# Side-chain substitutions in a minibinder for a Prevotella DUF1016 domain

The binder covered a largely helical surface of a DUF1016 N-terminal domain-containing protein from Prevotella, where aliphatic and aromatic side chains lay among charged ones. The starting design was a 79-residue minibinder with three helices. All structures and binding outcomes described here were computed, and none was measured.

Target sequence: MEKSALTNITEKLTQPEKNFVSDLKHLAGEARRQAYRCADHLLVVRNWLIGWRIVTQEQNGKERAKYGEHVIELASQTLTEEYGRGFGLTSIKNMRSFYLMFSK

Starting binder sequence: DEEEDKKIIKILRKLLDFIKKLEKAKEKGEDDEEETIELLKELIEILEEMSEFFKDVLPPEFQDFIDDELDIFEKIRKQ

Binder helix 1 ran from target W52, past L49, R46 and Y83, to Y36. Helix 2 lay against target A31, R32, A35 and C38, while helix 3 and the loop before it reached from target W48 to Q34. Substitutions always refer to the binder. Each variant was compared with the parent sequence, meaning the best design at that point.

## Helix 3 and the preceding loop

As far as predicted binding to the target went, E69F/F73Y was detrimental. In helix 3, F69 stayed against target C38 but could not make the glutamate's hydrogen bond to target Q34. Y73 lost the hold that phenylalanine had on target Q34, A35 and C38, perhaps because its hydroxyl did not fit that close-packed spot.

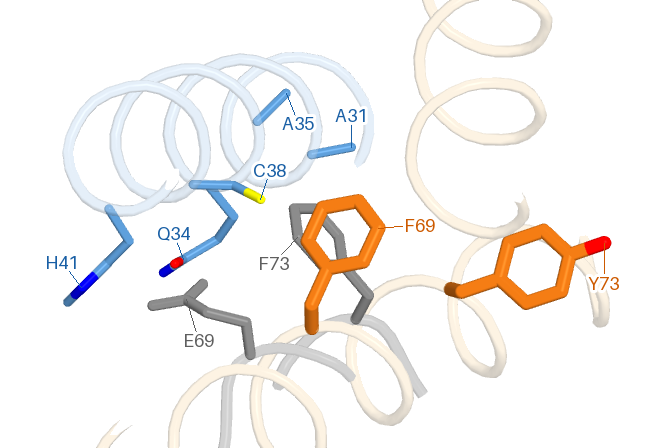
E69F/F73Y near target Q34, A35, C38 and H41, with old side chains in gray, new ones in orange and target residues in blue. Dashes in these pictures mark polar contacts in a single prediction; some don't hold up in repeat predictions, and the text doesn't count them.

Under F62L/F65M, modelled binding was better, and this variant became the parent sequence. In helix 3, L62 kept target V45 and W48 while giving up V44 and F98, and M65 kept target H41 but not L42. Meanwhile binder L47, L58 and P59 gained target L42, V45 and F102, respectively. Removing the rings may have let neighboring side chains settle closer.

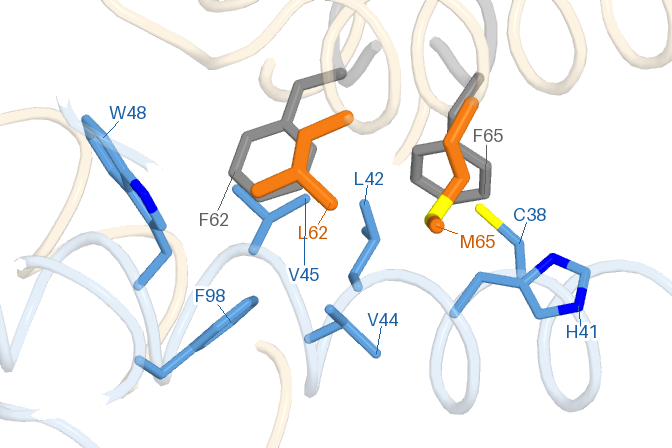
F62L/F65M beside target H41, L42, V44, V45, W48 and F98.

With T36D/L58I, predicted binding was diminished. D36 in helix 2 replaced threonine's hydrogen bond and packing against target R32 with a salt bridge, while binder E35 lost its own bridge to that arginine. In the loop, I58 retained target W48 but lost V45. The result may reflect one salt bridge merely replacing another while nonpolar contact was lost.

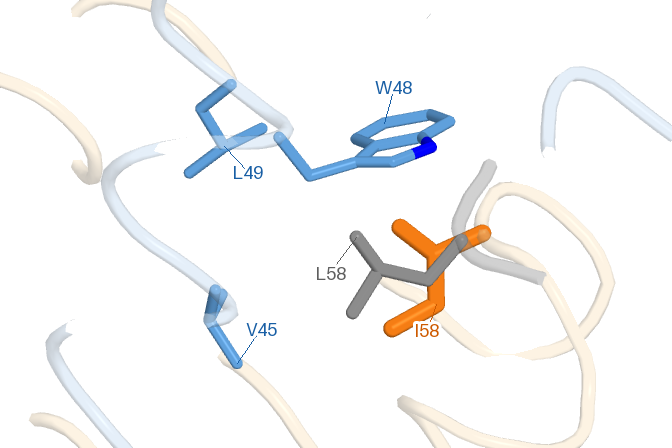
L58I near target V45, W48 and L49.

## Helix 1 and its neighbors

E23R/I66V was beneficial for predicted binding and was carried forward. In helix 1, E23 had no stable target contact, and R23 only grazed target L43. In helix 3, V66 brushed target L42 and V45, where isoleucine had rested against V45. These contacts explained little, although elsewhere binder D32 gained a backbone hydrogen bond to target R32, and binder E69 a salt bridge with target R37.

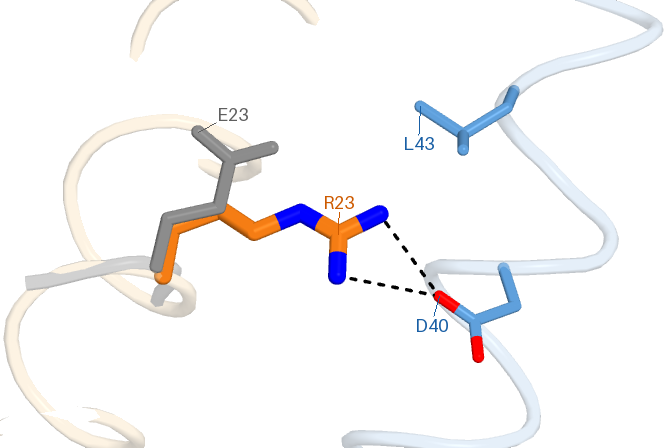
E23R near target D40 and L43.

Under L12W/F73Y, computed binding was far worse, and the binder could not be placed reliably. L12 in helix 1 had fitted against target L49 and I50, and F73 in helix 3 against target Q34, A35 and C38. Enlarging both side chains plausibly crowded these nonpolar contacts.

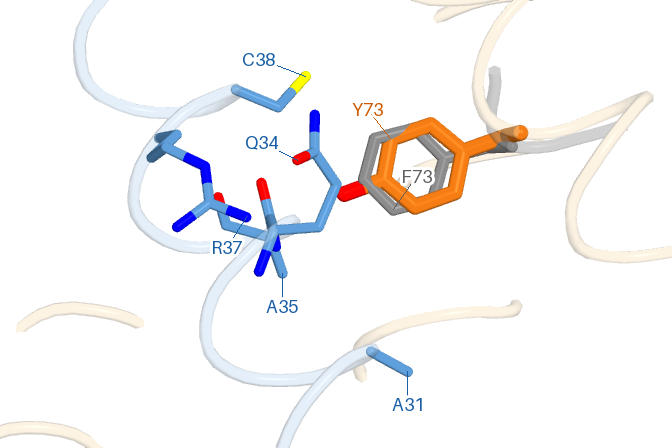
F73Y near target A31, Q34, A35 and C38.

With I19S/L47S/V57L, predicted binding was greatly diminished. S19 in helix 1 formed a hydrogen bond to target R46 but lost isoleucine's contact with target L43. S47 in helix 2 left target C38 and hardly reached L42, and L57 in the loop only skimmed target W48, which valine had lain against. A new hydrogen bond apparently could not offset the lost hydrophobic contact.

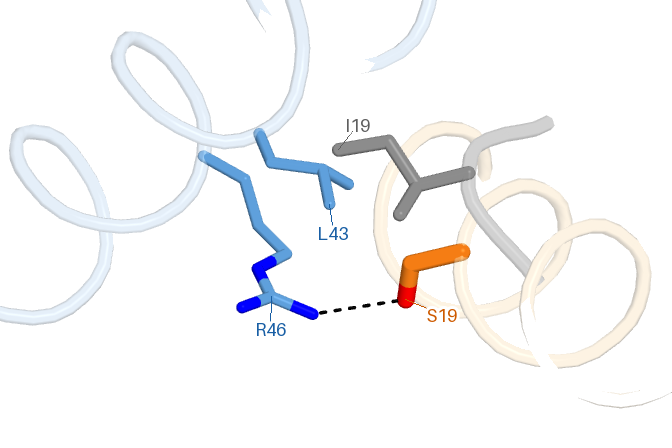
I19S beside target L43 and R46.

For predicted binding, L15E/K26Y was strongly detrimental, leaving no dependable model of the complex. In helix 1, L15 had lain against target L42 and R46, and K26 against target Y36. Burying a carboxylate beside a leucine would probably be costly even with an arginine nearby, but the tyrosine may also have contributed.

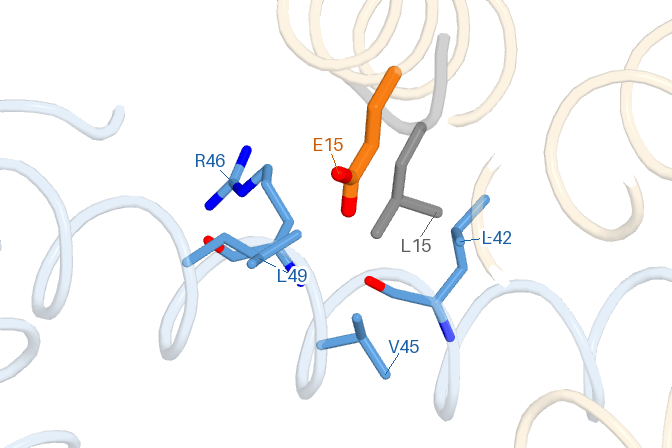
L15E near target L42, V45, R46 and L49.

Under K20V/V57L/E69D, modelled binding was worse. V20 in helix 1 still touched target Y83 but could not make lysine's hydrogen bond to the target E82 backbone. L57 again loosened the loop's contact with target W48. The shorter D69 kept the hydrogen bond to target H41 and lost the salt bridge with target R37. Any of these losses could have mattered.

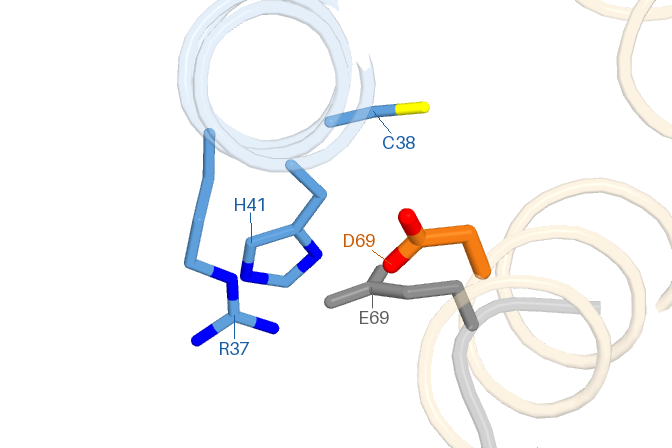
E69D beside target R37, C38 and H41.

## The edges of the site and the patch at target L49

With D5Q/E35W, predicted binding was diminished. Q5, early in helix 1, lay against target W52 as aspartate had. In helix 2, W35 gave up glutamate's salt bridge with target R32 and found no lasting contact of its own, making this the more visible cost.

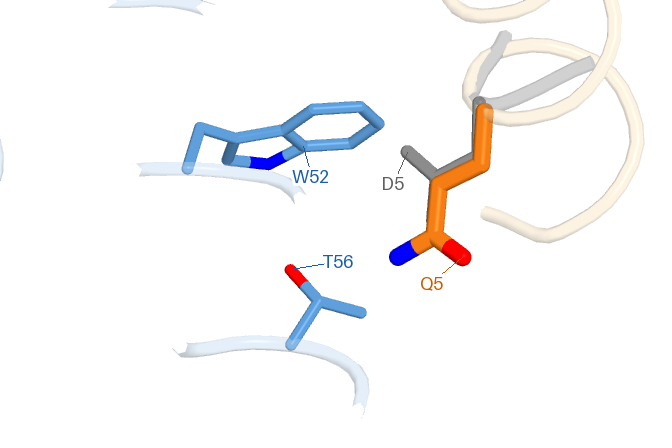
D5Q near target W52 and T56.

F54W/I72T was strongly detrimental to computed binding. W54 in the loop met target L49 just as phenylalanine had, and position 72 in helix 3 traded a marginal contact with target R37 for one with Q34. Binder D32 and E69 lost their polar links to target R32 and R37, but the contacts did not readily explain so large a decline.

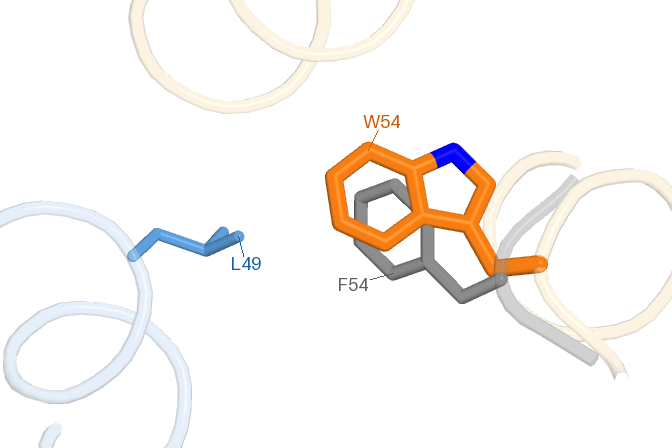
F54W beside target L49.

Under L12W/L39D, predicted binding was far worse, with no trustworthy placement of the binder. L39 in helix 2 had only grazed target R32, whereas L12 sat against target L49 and I50. This repeated the result of the earlier L12W variant, suggesting that tryptophan was too bulky there, although a charge at position 39 might also have disturbed the binder's fold.

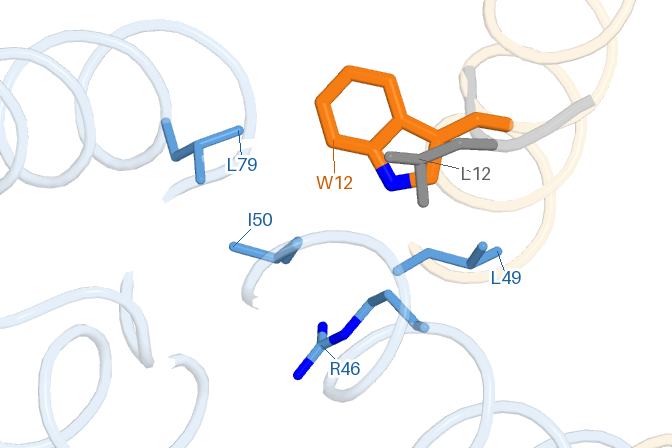
L12W near target R46, L49, I50 and L79.

## The surface from target Y36 to W48

With R13W/L62F/E69L, modelled binding was sharply diminished. W13 in helix 1 lay against target Y83, which arginine had scarcely reached, and F62 regained target F98. L69 kept target C38 but lost the salt bridge with target R37 and the hydrogen bond to H41. The added aromatic contact seemingly did not compensate for those polar interactions.

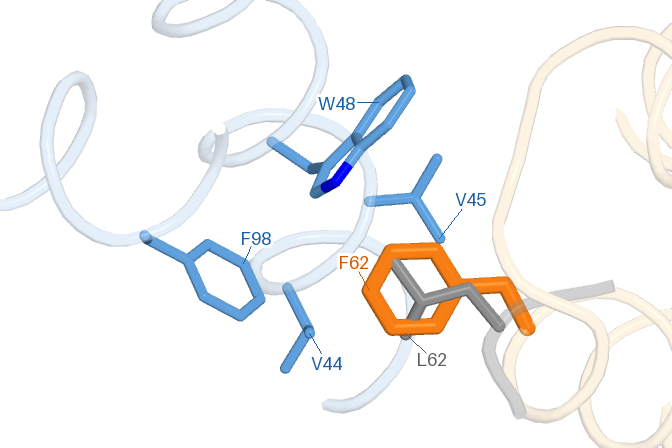
L62F beside target V44, V45, W48 and F98.

As far as predicted binding went, L22I/K26R was about neutral, and the parent sequence was retained. Both helix 1 positions kept target Y36, while I22 added target A35 and A39 and R26 formed a salt bridge with target D40. Binder L40 lost target A31. These conservative substitutions appeared to be tolerated, but their extra contacts brought no clear gain.

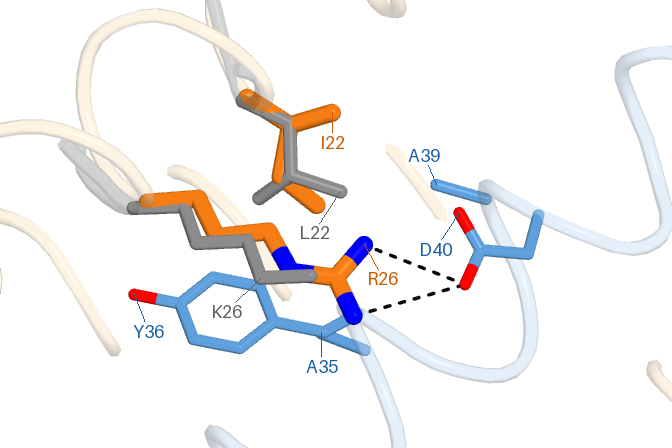
L22I/K26R beside target A35, Y36, A39 and D40.

Under T36E/L43W/L62V, computed binding was far worse, and the position of the binder became uncertain. T36 had hydrogen-bonded to target R32, binder L43 had fitted against target A35 and C38, and L62 had covered target V44, V45 and W48. Tryptophan may have overfilled the space at position 43, while valine may have fallen short at 62.

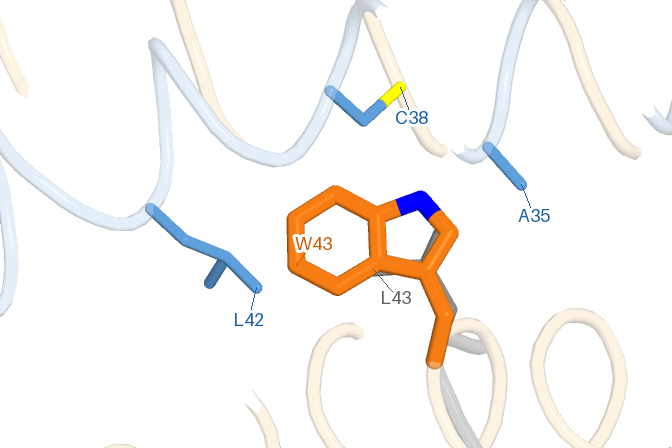
L43W near target A35, C38 and L42.

With D5G/L43I/L62Y, predicted binding was greatly diminished. G5, lacking a side chain, retained little contact with target W52, and I43 shifted from target A35 toward L42 while keeping C38. Y62 kept target V44 and reached F98 but lost V45 and W48. Binder L58 also lost target V45, so the ring may have displaced this nonpolar cluster.

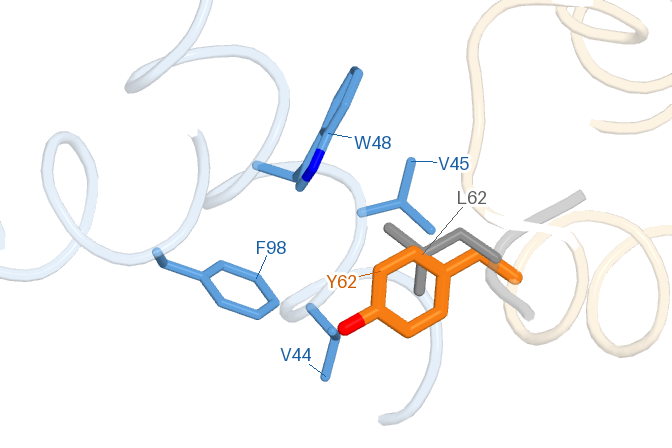
L62Y beside target V44, V45, W48 and F98.

L40I/L43I/E69D was beneficial for modelled binding and became the parent sequence. In helix 2, I40 touched target A31 and A35 only lightly, where leucine had rested against A31, and I43 kept target A35 and C38. D69 lost the salt bridge with target R37 but lay against H41 and kept its hydrogen bond there. Binder L12, L15 and F18 gained target R46, V45 and A39, respectively, suggesting a better seating of helix 1. L43I and E69D had each appeared in a poorer variant, so their effects may depend on context.

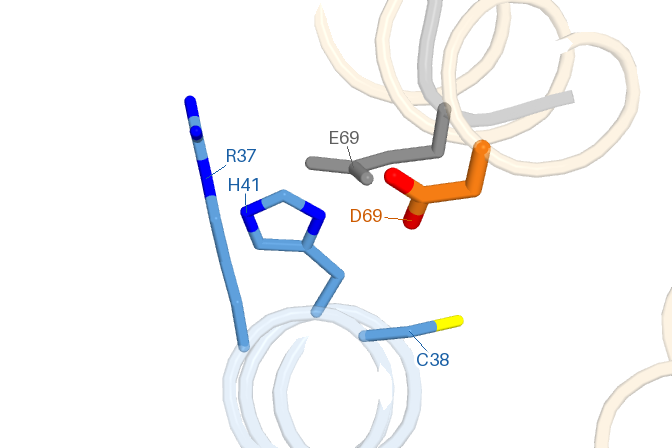
E69D near target R37, C38 and H41.

## The patches around target Y83 and Y36

Under L16F/R23E, predicted binding was far worse. F16 kept leucine's contacts with target R46, L79, Y83 and F87 and added I50, but binder I9, L12 and L15 lost target R53, I50 and V45, as though the ring had wedged helix 1 away. In this parent sequence, R23 lay against target R85 and hydrogen-bonded to its backbone, despite the nearby positive charges of target R46 and R85. E23 offered the complementary charge yet made no stable contact.

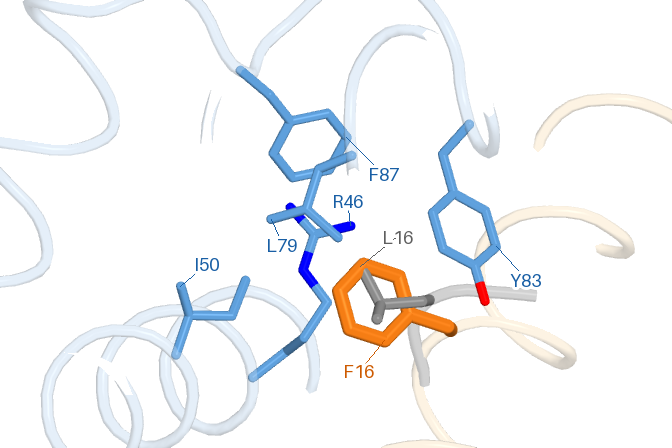
L16F among target R46, I50, L79, Y83 and F87.

With L39F/M50I, computed binding was diminished. In helix 2, F39 lost leucine's contacts with target A35 and Y36, possibly because the rigid ring could not fit between them. I50, like the methionine it replaced, only brushed target L42 and V45.

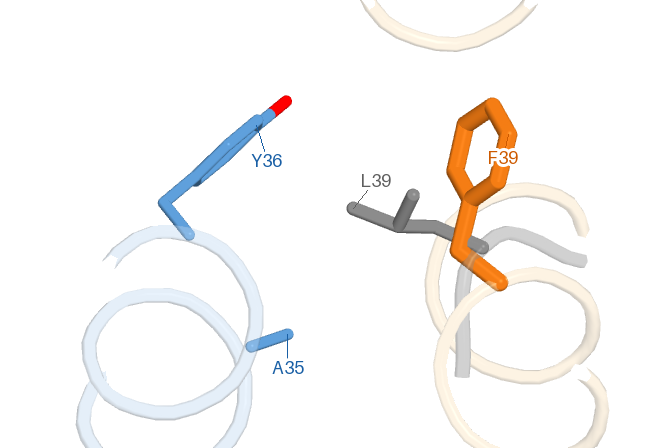
L39F near target A35 and Y36.

## The complex and the target's preferences

The best design overall combined E23R/L40I/L43I/F62L/F65M/I66V/E69D. It was predicted to bind far better than the starting design, with a confidently modelled interface.

Final binder sequence: DEEEDKKIIKILRKLLDFIKKLRKAKEKGEDDEEETIELIKEIIEILEEMSEFFKDVLPPELQDMVDDDLDIFEKIRKQ

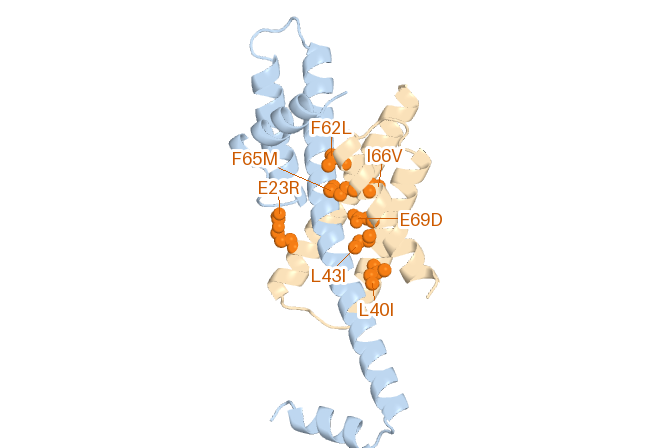
The final complex, with the target in pale blue, the binder in pale orange and side chains that differ from the start as orange spheres.

Because substitutions were always made together, preferences at individual positions remain inferences. The predictions favor aliphatic side chains at binder positions 12, 15, 16 and 19, covering target L42, L43, V45, R46, L49 and I50 and the patch around Y83. Against target A35 and C38, they favor leucine or isoleucine at binder position 43 and phenylalanine at 73, with leucine at 39 beside target Y36. Near target W48, they favor leucine at binder positions 58 and 62, along with methionine at 65 beside target H41.

The favored polar groups are an acid at binder position 69 for target H41, threonine at 36 for target R32, and lysine at 20 and arginine at 23 for the backbones of target E82 and R85. The predictions argue against larger rings at binder positions 12, 16, 39, 43, 62 and 73, and against polar or charged replacements at 15, 19 and 47. On this surface, a close fit of medium-sized nonpolar side chains appeared to matter more than added bulk or additional contacts.